The starting design is a 79-residue helical minibinder that rests against a lysozyme from Alphaproteobacteria, mainly through its third and fourth helices and the loop between them.

Target: MSKRAKTALASAMAIGLSVVAFTATNLTMPWESKRNVAYWDALGSVWTVCYGETQGVKKGDAYTDQQCLDMLLRRMERDYERPLAVCIPNYSSIPFSVKASFLDLAYNVGVGAVCGSTAARRAAAKNWVGACEAMTWFNRAGGRVVRGLQLRREDGDAHRIGDREICLAGLS

Starting design: MDEDLENLTPFKVSKIYLEMADKGVKEGDLEGLLKDIKDFMKRAVQASGSMAMIRTINRYLRKIKKEARRRFREKRRKQ

All structures and effects on binding here are computed from a model's assessment of the interface, and none is measured.

The binder's stretch from Val45 to Gly49 lies along target residues Val145 to Arg152, held largely by hydrogen bonds involving backbone atoms. Binder Ser50 hydrogen-bonds to target Glu32, and helix 4 leans on target Leu43, Asn108, Val146 and Leu149. Each trial mutates the best design so far, called the template.

## Trial 1

Binder Ala21, in helix 2, makes no lasting target contact. Is A21V an improvement over the starting design?

Yes, it is a predicted improvement, and it becomes the template. Val21 also stays off the target, but binder Phe11, Met51 and Ile54 gain contacts with target Tyr39, Leu149 and Ala141, respectively. The larger side chain may act indirectly, by adjusting how the helices sit.

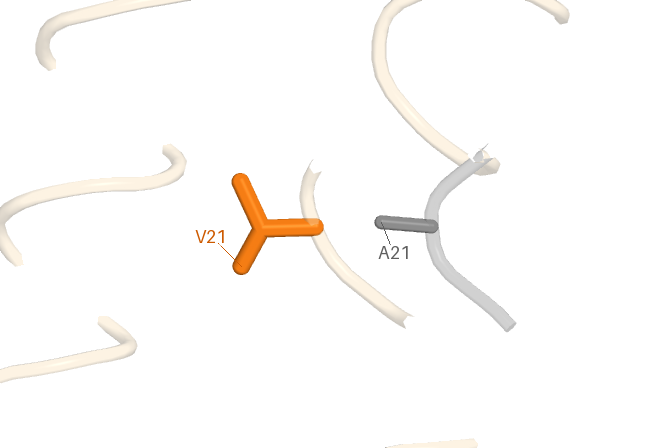
A21V is shown with the old side chain gray and the new one orange; target residues, blue in close-ups, are too distant to appear. These views use one predicted model apiece and draw its polar contacts as dashes; the discussion ignores those that don't recur across predictions.

## Trial 2

In helix 3, binder Gln46 hydrogen-bonds to the backbone of target Val145, Arg147 and Gly148, and binder Ala47 grazes that glycine. In helix 4, Met53 brushes target Ser33. Briefly, what do Q46F, A47E and M53G do to binding?

They greatly impair predicted binding. Phe46 keeps backbone bonds and lies against target Arg147, Glu47 forms a salt bridge with that arginine, and Gly53 loses contact. Losing the glutamine amide or loosening a helix with glycine could outweigh the new interactions.

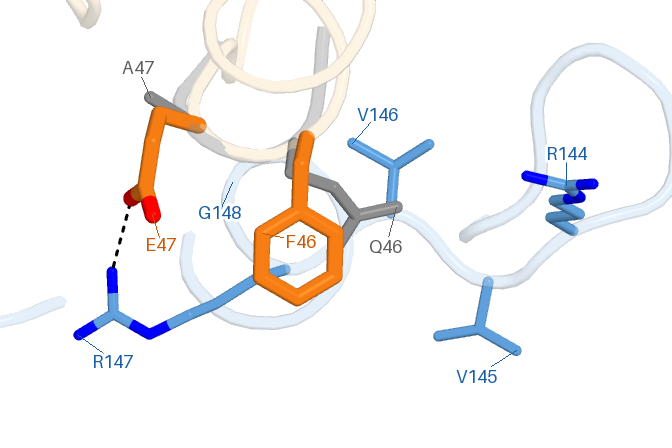
Q46F and A47E are shown with target Arg144 through Gly148.

## Trial 3

Binder Met51, at the start of helix 4, nestles against target Asn108, Ala141 and Leu149. How does M51L compare with the template?

It is predicted to underperform. Leu51 keeps target Asn108 but trades Ala141 and Leu149 for Val109. A shorter, branched side chain may lack methionine's flexible reach.

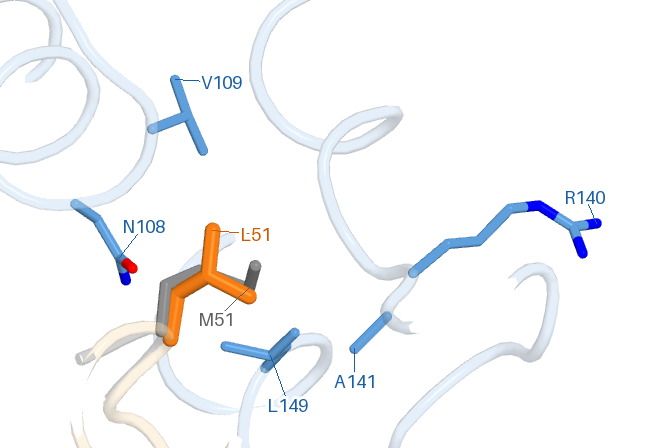
M51L is shown among target Asn108, Val109, Ala141 and Leu149.

## Trial 4

Binder Phe11 in helix 2 rests on target Tyr39, Val45 in helix 3 on target Val146, and Met51 on target Asn108, Ala141 and Leu149. With F11Q, V45W and M51F, would the complex be more or less stable?

It is predicted to be much less stable. No reliable binding arrangement emerges, so new contacts cannot be described. Two bulkier side chains may crowd the interface while an aromatic contact disappears, but their effects cannot be separated.

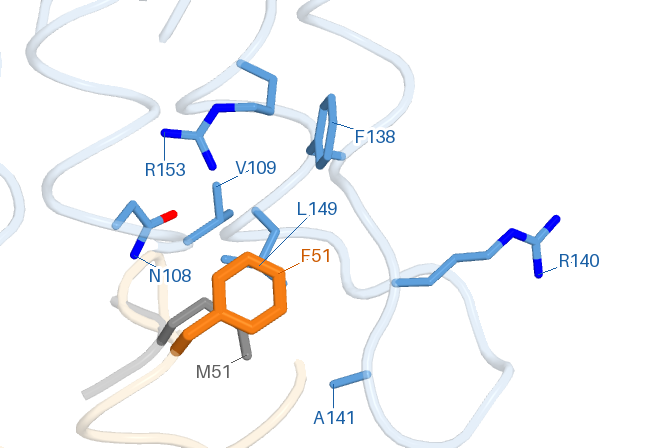
M51F is shown with target residues including Asn108, Ala141 and Leu149.

## Trial 5

Binder Ala52, in helix 4, just reaches target Glu32. True or false: A52K changes binding very little?

True, according to the prediction, and the template stays. Lys52 lies near target Arg75, a like charge. Its flexibility may let it avoid much repulsion.

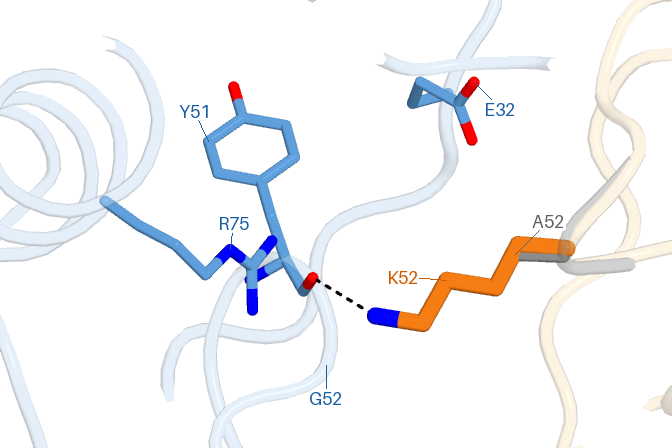
A52K is shown with target Glu32, Tyr51, Gly52 and Arg75.

## Trial 6

Binder loop residue Leu8 skims target Ser33, Phe11 rests on target Tyr39, and Lys63 in helix 4 lies against target Leu43 and bonds to its backbone. Will the target be bound less tightly after L8Q, F11W and K63L?

Yes, far less tightly in the model. Gln8 makes a backbone hydrogen bond to target Ser33, Trp11 contacts target Arg35 instead of Tyr39, and Leu63 touches target Leu43 without bonding to it. The lost aromatic pairing or lysine bond could be responsible.

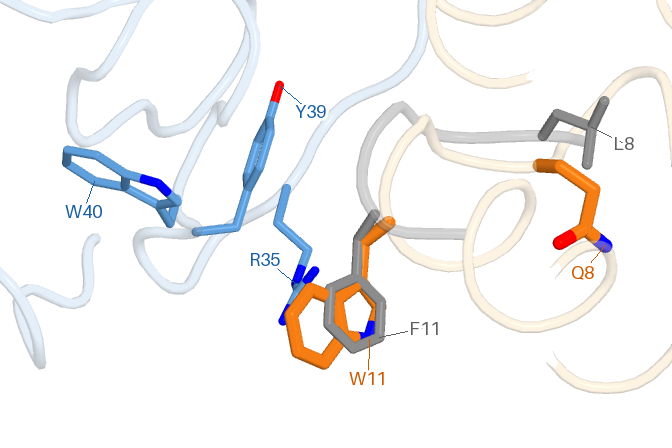
F11W and L8Q are shown with target Arg35, Tyr39 and Trp40.

## Trial 7

Along binder helix 2, Phe11 meets target Tyr39 and Ser14 meets target Leu43. Is the variant with F11H and S14R an improvement?

No, it is a predicted step backward. His11 only grazes target Arg35, and Arg14 finds no regular partner. The smaller, more polar histidine may replace phenylalanine poorly, though neither mutation is isolated.

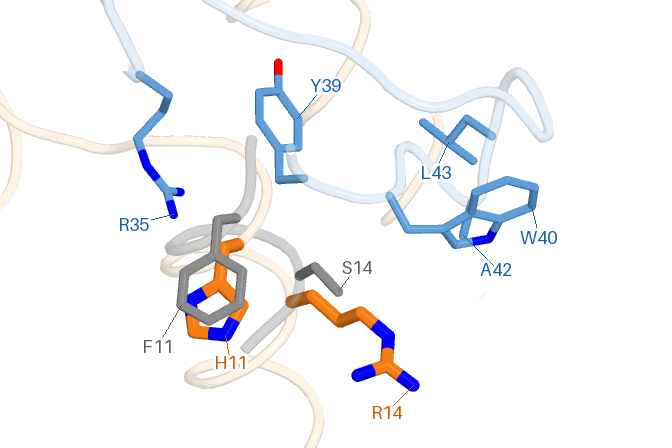
F11H and S14R are shown with target Arg35, Tyr39, Ala42 and Leu43.

## Trial 8

Binder Gln46 bonds through its side chain to the target backbone at Val145 and Arg147, as binder Lys63 does at target Leu43. Briefly, how do Q46S and K63R affect binding?

They sharply impair modelled binding. Arg63 preserves lysine's contacts, but Ser46 retains only its backbone bond to target Gly148, and binder Glu6 loses its salt bridge to target Arg160. Serine's short reach is a plausible cause, although K63R may contribute.

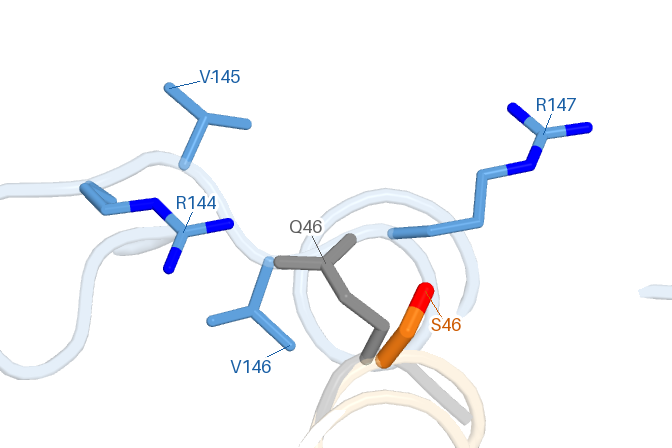
Q46S is shown with target Arg144 through Arg147.

## Trial 9

Binder Glu6, in helix 1, pairs with target Arg160 near target Asp157. Binder Leu8 brushes target Ser33, while Leu18 in helix 2 has no consistent target contact. How do E6K, L8T and L18I fare against the template?

They are expected to underperform it by a wide margin. Lys6 pairs with target Asp157 but approaches the positive Arg160. Thr8 makes a backbone bond to target Ser33, Ile18 remains apart, and binder Met51 loses target Ala141. The charge reversal may be a poor trade, or the binder's own packing may shift.

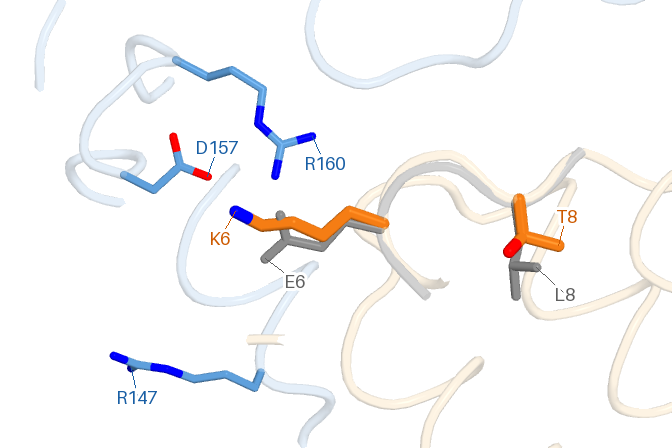
E6K and L8T are shown with target Arg147, Asp157 and Arg160.

## Trial 10

Binder Ala52 lightly touches target Glu32. Would A52S make the complex more or less stable?

The computed complex is less stable. Ser52 holds no target contact, and the salt bridge from binder Glu6 to target Arg160 disappears. Serine's weaker preference for helices may matter, but the local contacts offer little explanation.

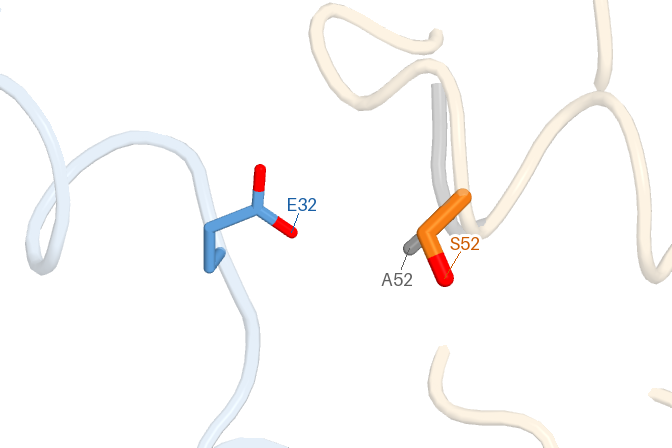
A52S is shown with target Glu32.

## Trial 11

The amide of binder Gln46 engages the backbone of target Val145 and Arg147. True or false: Q46D changes binding very little?

False; predicted binding deteriorates. Asp46 keeps the backbone bond to target Gly148 and gains a salt bridge to target Arg144, but both amide bonds vanish. Aspartate is shorter and its carboxylate cannot donate hydrogen bonds, a loss the charge pairing apparently fails to repay.

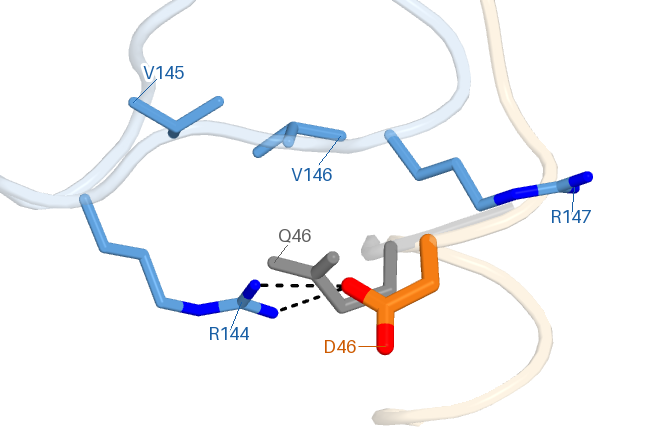
Q46D is shown with target Arg144 through Arg147.

## Trial 12

Binder Asn58 and Leu61, both in helix 4, lack persistent target contacts. Will the target be bound less tightly after N58Y and L61A?

No, more tightly in the prediction, and both mutations join A21V in the template. Tyr58 lightly touches target Ala141 and Gly142, while Ala61 stays clear. The ring may cover these small loop residues, though such faint contact does not settle the cause.

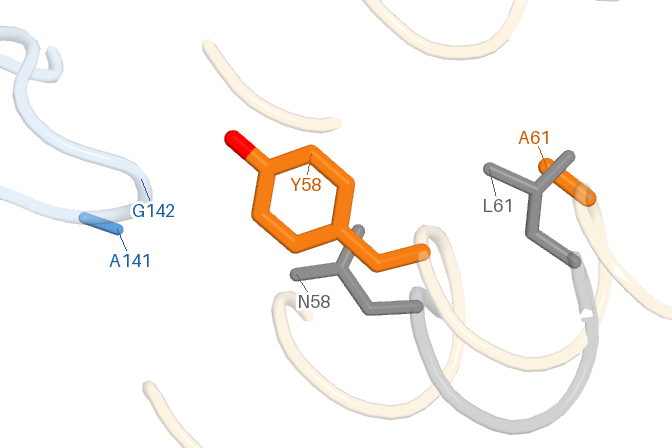
N58Y and L61A are shown with target Ala141 and Gly142.

## Trial 13

Binder Gln46 still bonds to target Val145, Arg147 and Gly148, and binder Met51 now rests on target Asn108 and Leu149. Do Q46E and M51P improve on the template?

No, predicted binding takes a step backward. Pro51 keeps both of methionine's partners. Glu46 lies against target Arg147 and retains the bond to Gly148, but loses the side-chain bonds. Glutamate matches glutamine's length, so the missing hydrogen-bond donor may matter, as may proline's rigidity.

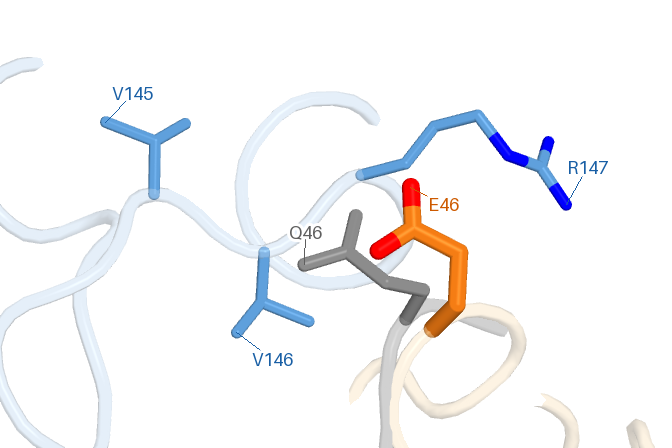
Q46E is shown with target Val145, Val146 and Arg147.

## Trial 14

Binder loop residue Ser48 shares a backbone hydrogen bond with target Leu149, and binder Lys63 now only skims target Leu43. Briefly, what do S48A and K63S do to binding?

They severely impair computed binding. Ala48 loses the bond and merely brushes target Val146, Gly148 and Leu149. Ser63 contacts target Leu43, and binder Arg59 gains a salt bridge to target Asp41. The Ser48 hydroxyl may help shape the loop for backbone pairing, though K63S could share the blame.

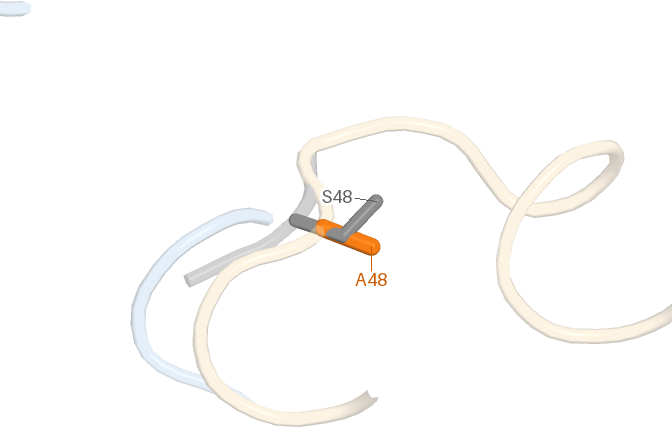
S48A is shown with no target residue near enough to draw.

## Trial 15

Binder Gln46 retains its bonds to target Val145, Arg147 and Gly148 alongside N58Y and L61A. How does Q46D compare with this template?

It is expected to underperform again. Asp46 exchanges the amide bonds for a salt bridge to target Arg144, while binder Tyr58 settles onto target Ala141 and Gly142. The same result on two templates strengthens the case for the amide.

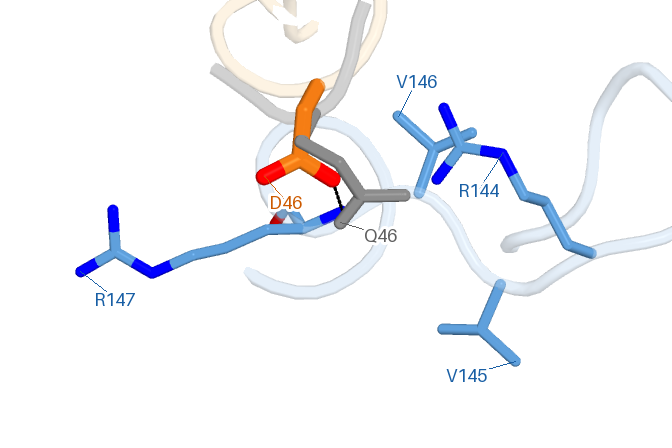
Q46D is shown beside target Arg144, Val145, Val146 and Arg147.

## Trial 16

In this template, binder Lys12 and Ser14 in helix 2 and Ala52 in helix 4 make no sustained target contact. Would K12E, S14R and A52K leave the complex more or less stable?

It is predicted to be more stable, and all three are kept. Arg14 lies against target Ala42, Lys52 bonds to the backbone of target Tyr51, and Glu12 stays off the target. Binder Tyr60 gains packing and a hydrogen bond with target Ala42, and binder Phe11 adds target Arg35, while binder Met51 loses target Leu149. The longer side chains may broaden the interface. Context probably matters, since A52K alone is neutral in trial 5 and S14R belongs to a losing pair in trial 7.

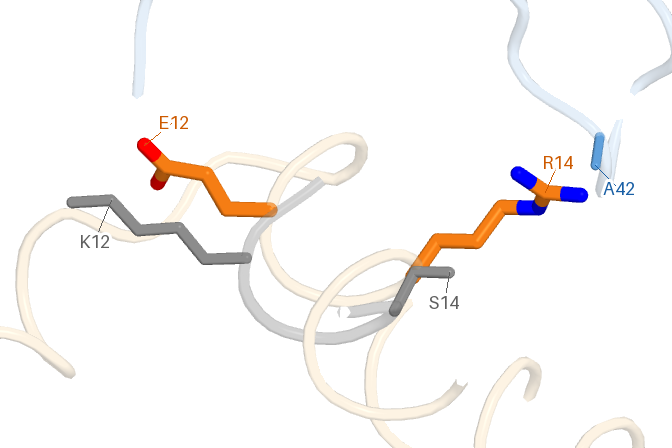
S14R and K12E are shown with target Ala42.

## What the predictions favor

The best design carries K12E, S14R, A21V, A52K, N58Y and L61A, and its predicted binding is far better than that of the start.

Final design: MDEDLENLTPFEVRKIYLEMVDKGVKEGDLEGLLKDIKDFMKRAVQASGSMKMIRTIYRYARKIKKEARRRFREKRRKQ

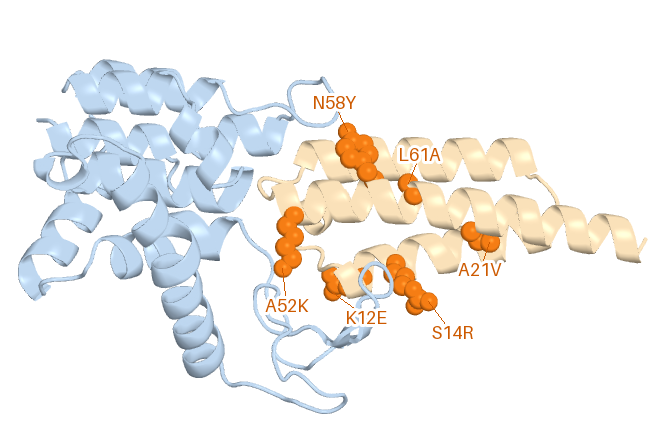
The final complex is shown with the target pale blue, the binder pale orange and the changed side chains as orange spheres.

The predictions favor a binder that hydrogen-bonds to the target backbone from Val145 to Leu149. The clearest preferences are glutamine's amide at binder position 46 and flexible methionine at 51, beside target Asn108. Combined mutations more tentatively support serine at binder position 48, phenylalanine at 11 against target Tyr39, and an acidic residue at 6 facing target Arg160.

Around this core, predicted gains come with valine at binder position 21 and with groups of mutations that include an aromatic ring at 58 and long, basic side chains at 14 and 52. The predictions disfavor aspartate at 46, leucine at 51, serine at 52 and, less certainly, added bulk at 45 and 51. They also argue against giving up hydrogen bonds to the target backbone in exchange for a new salt bridge.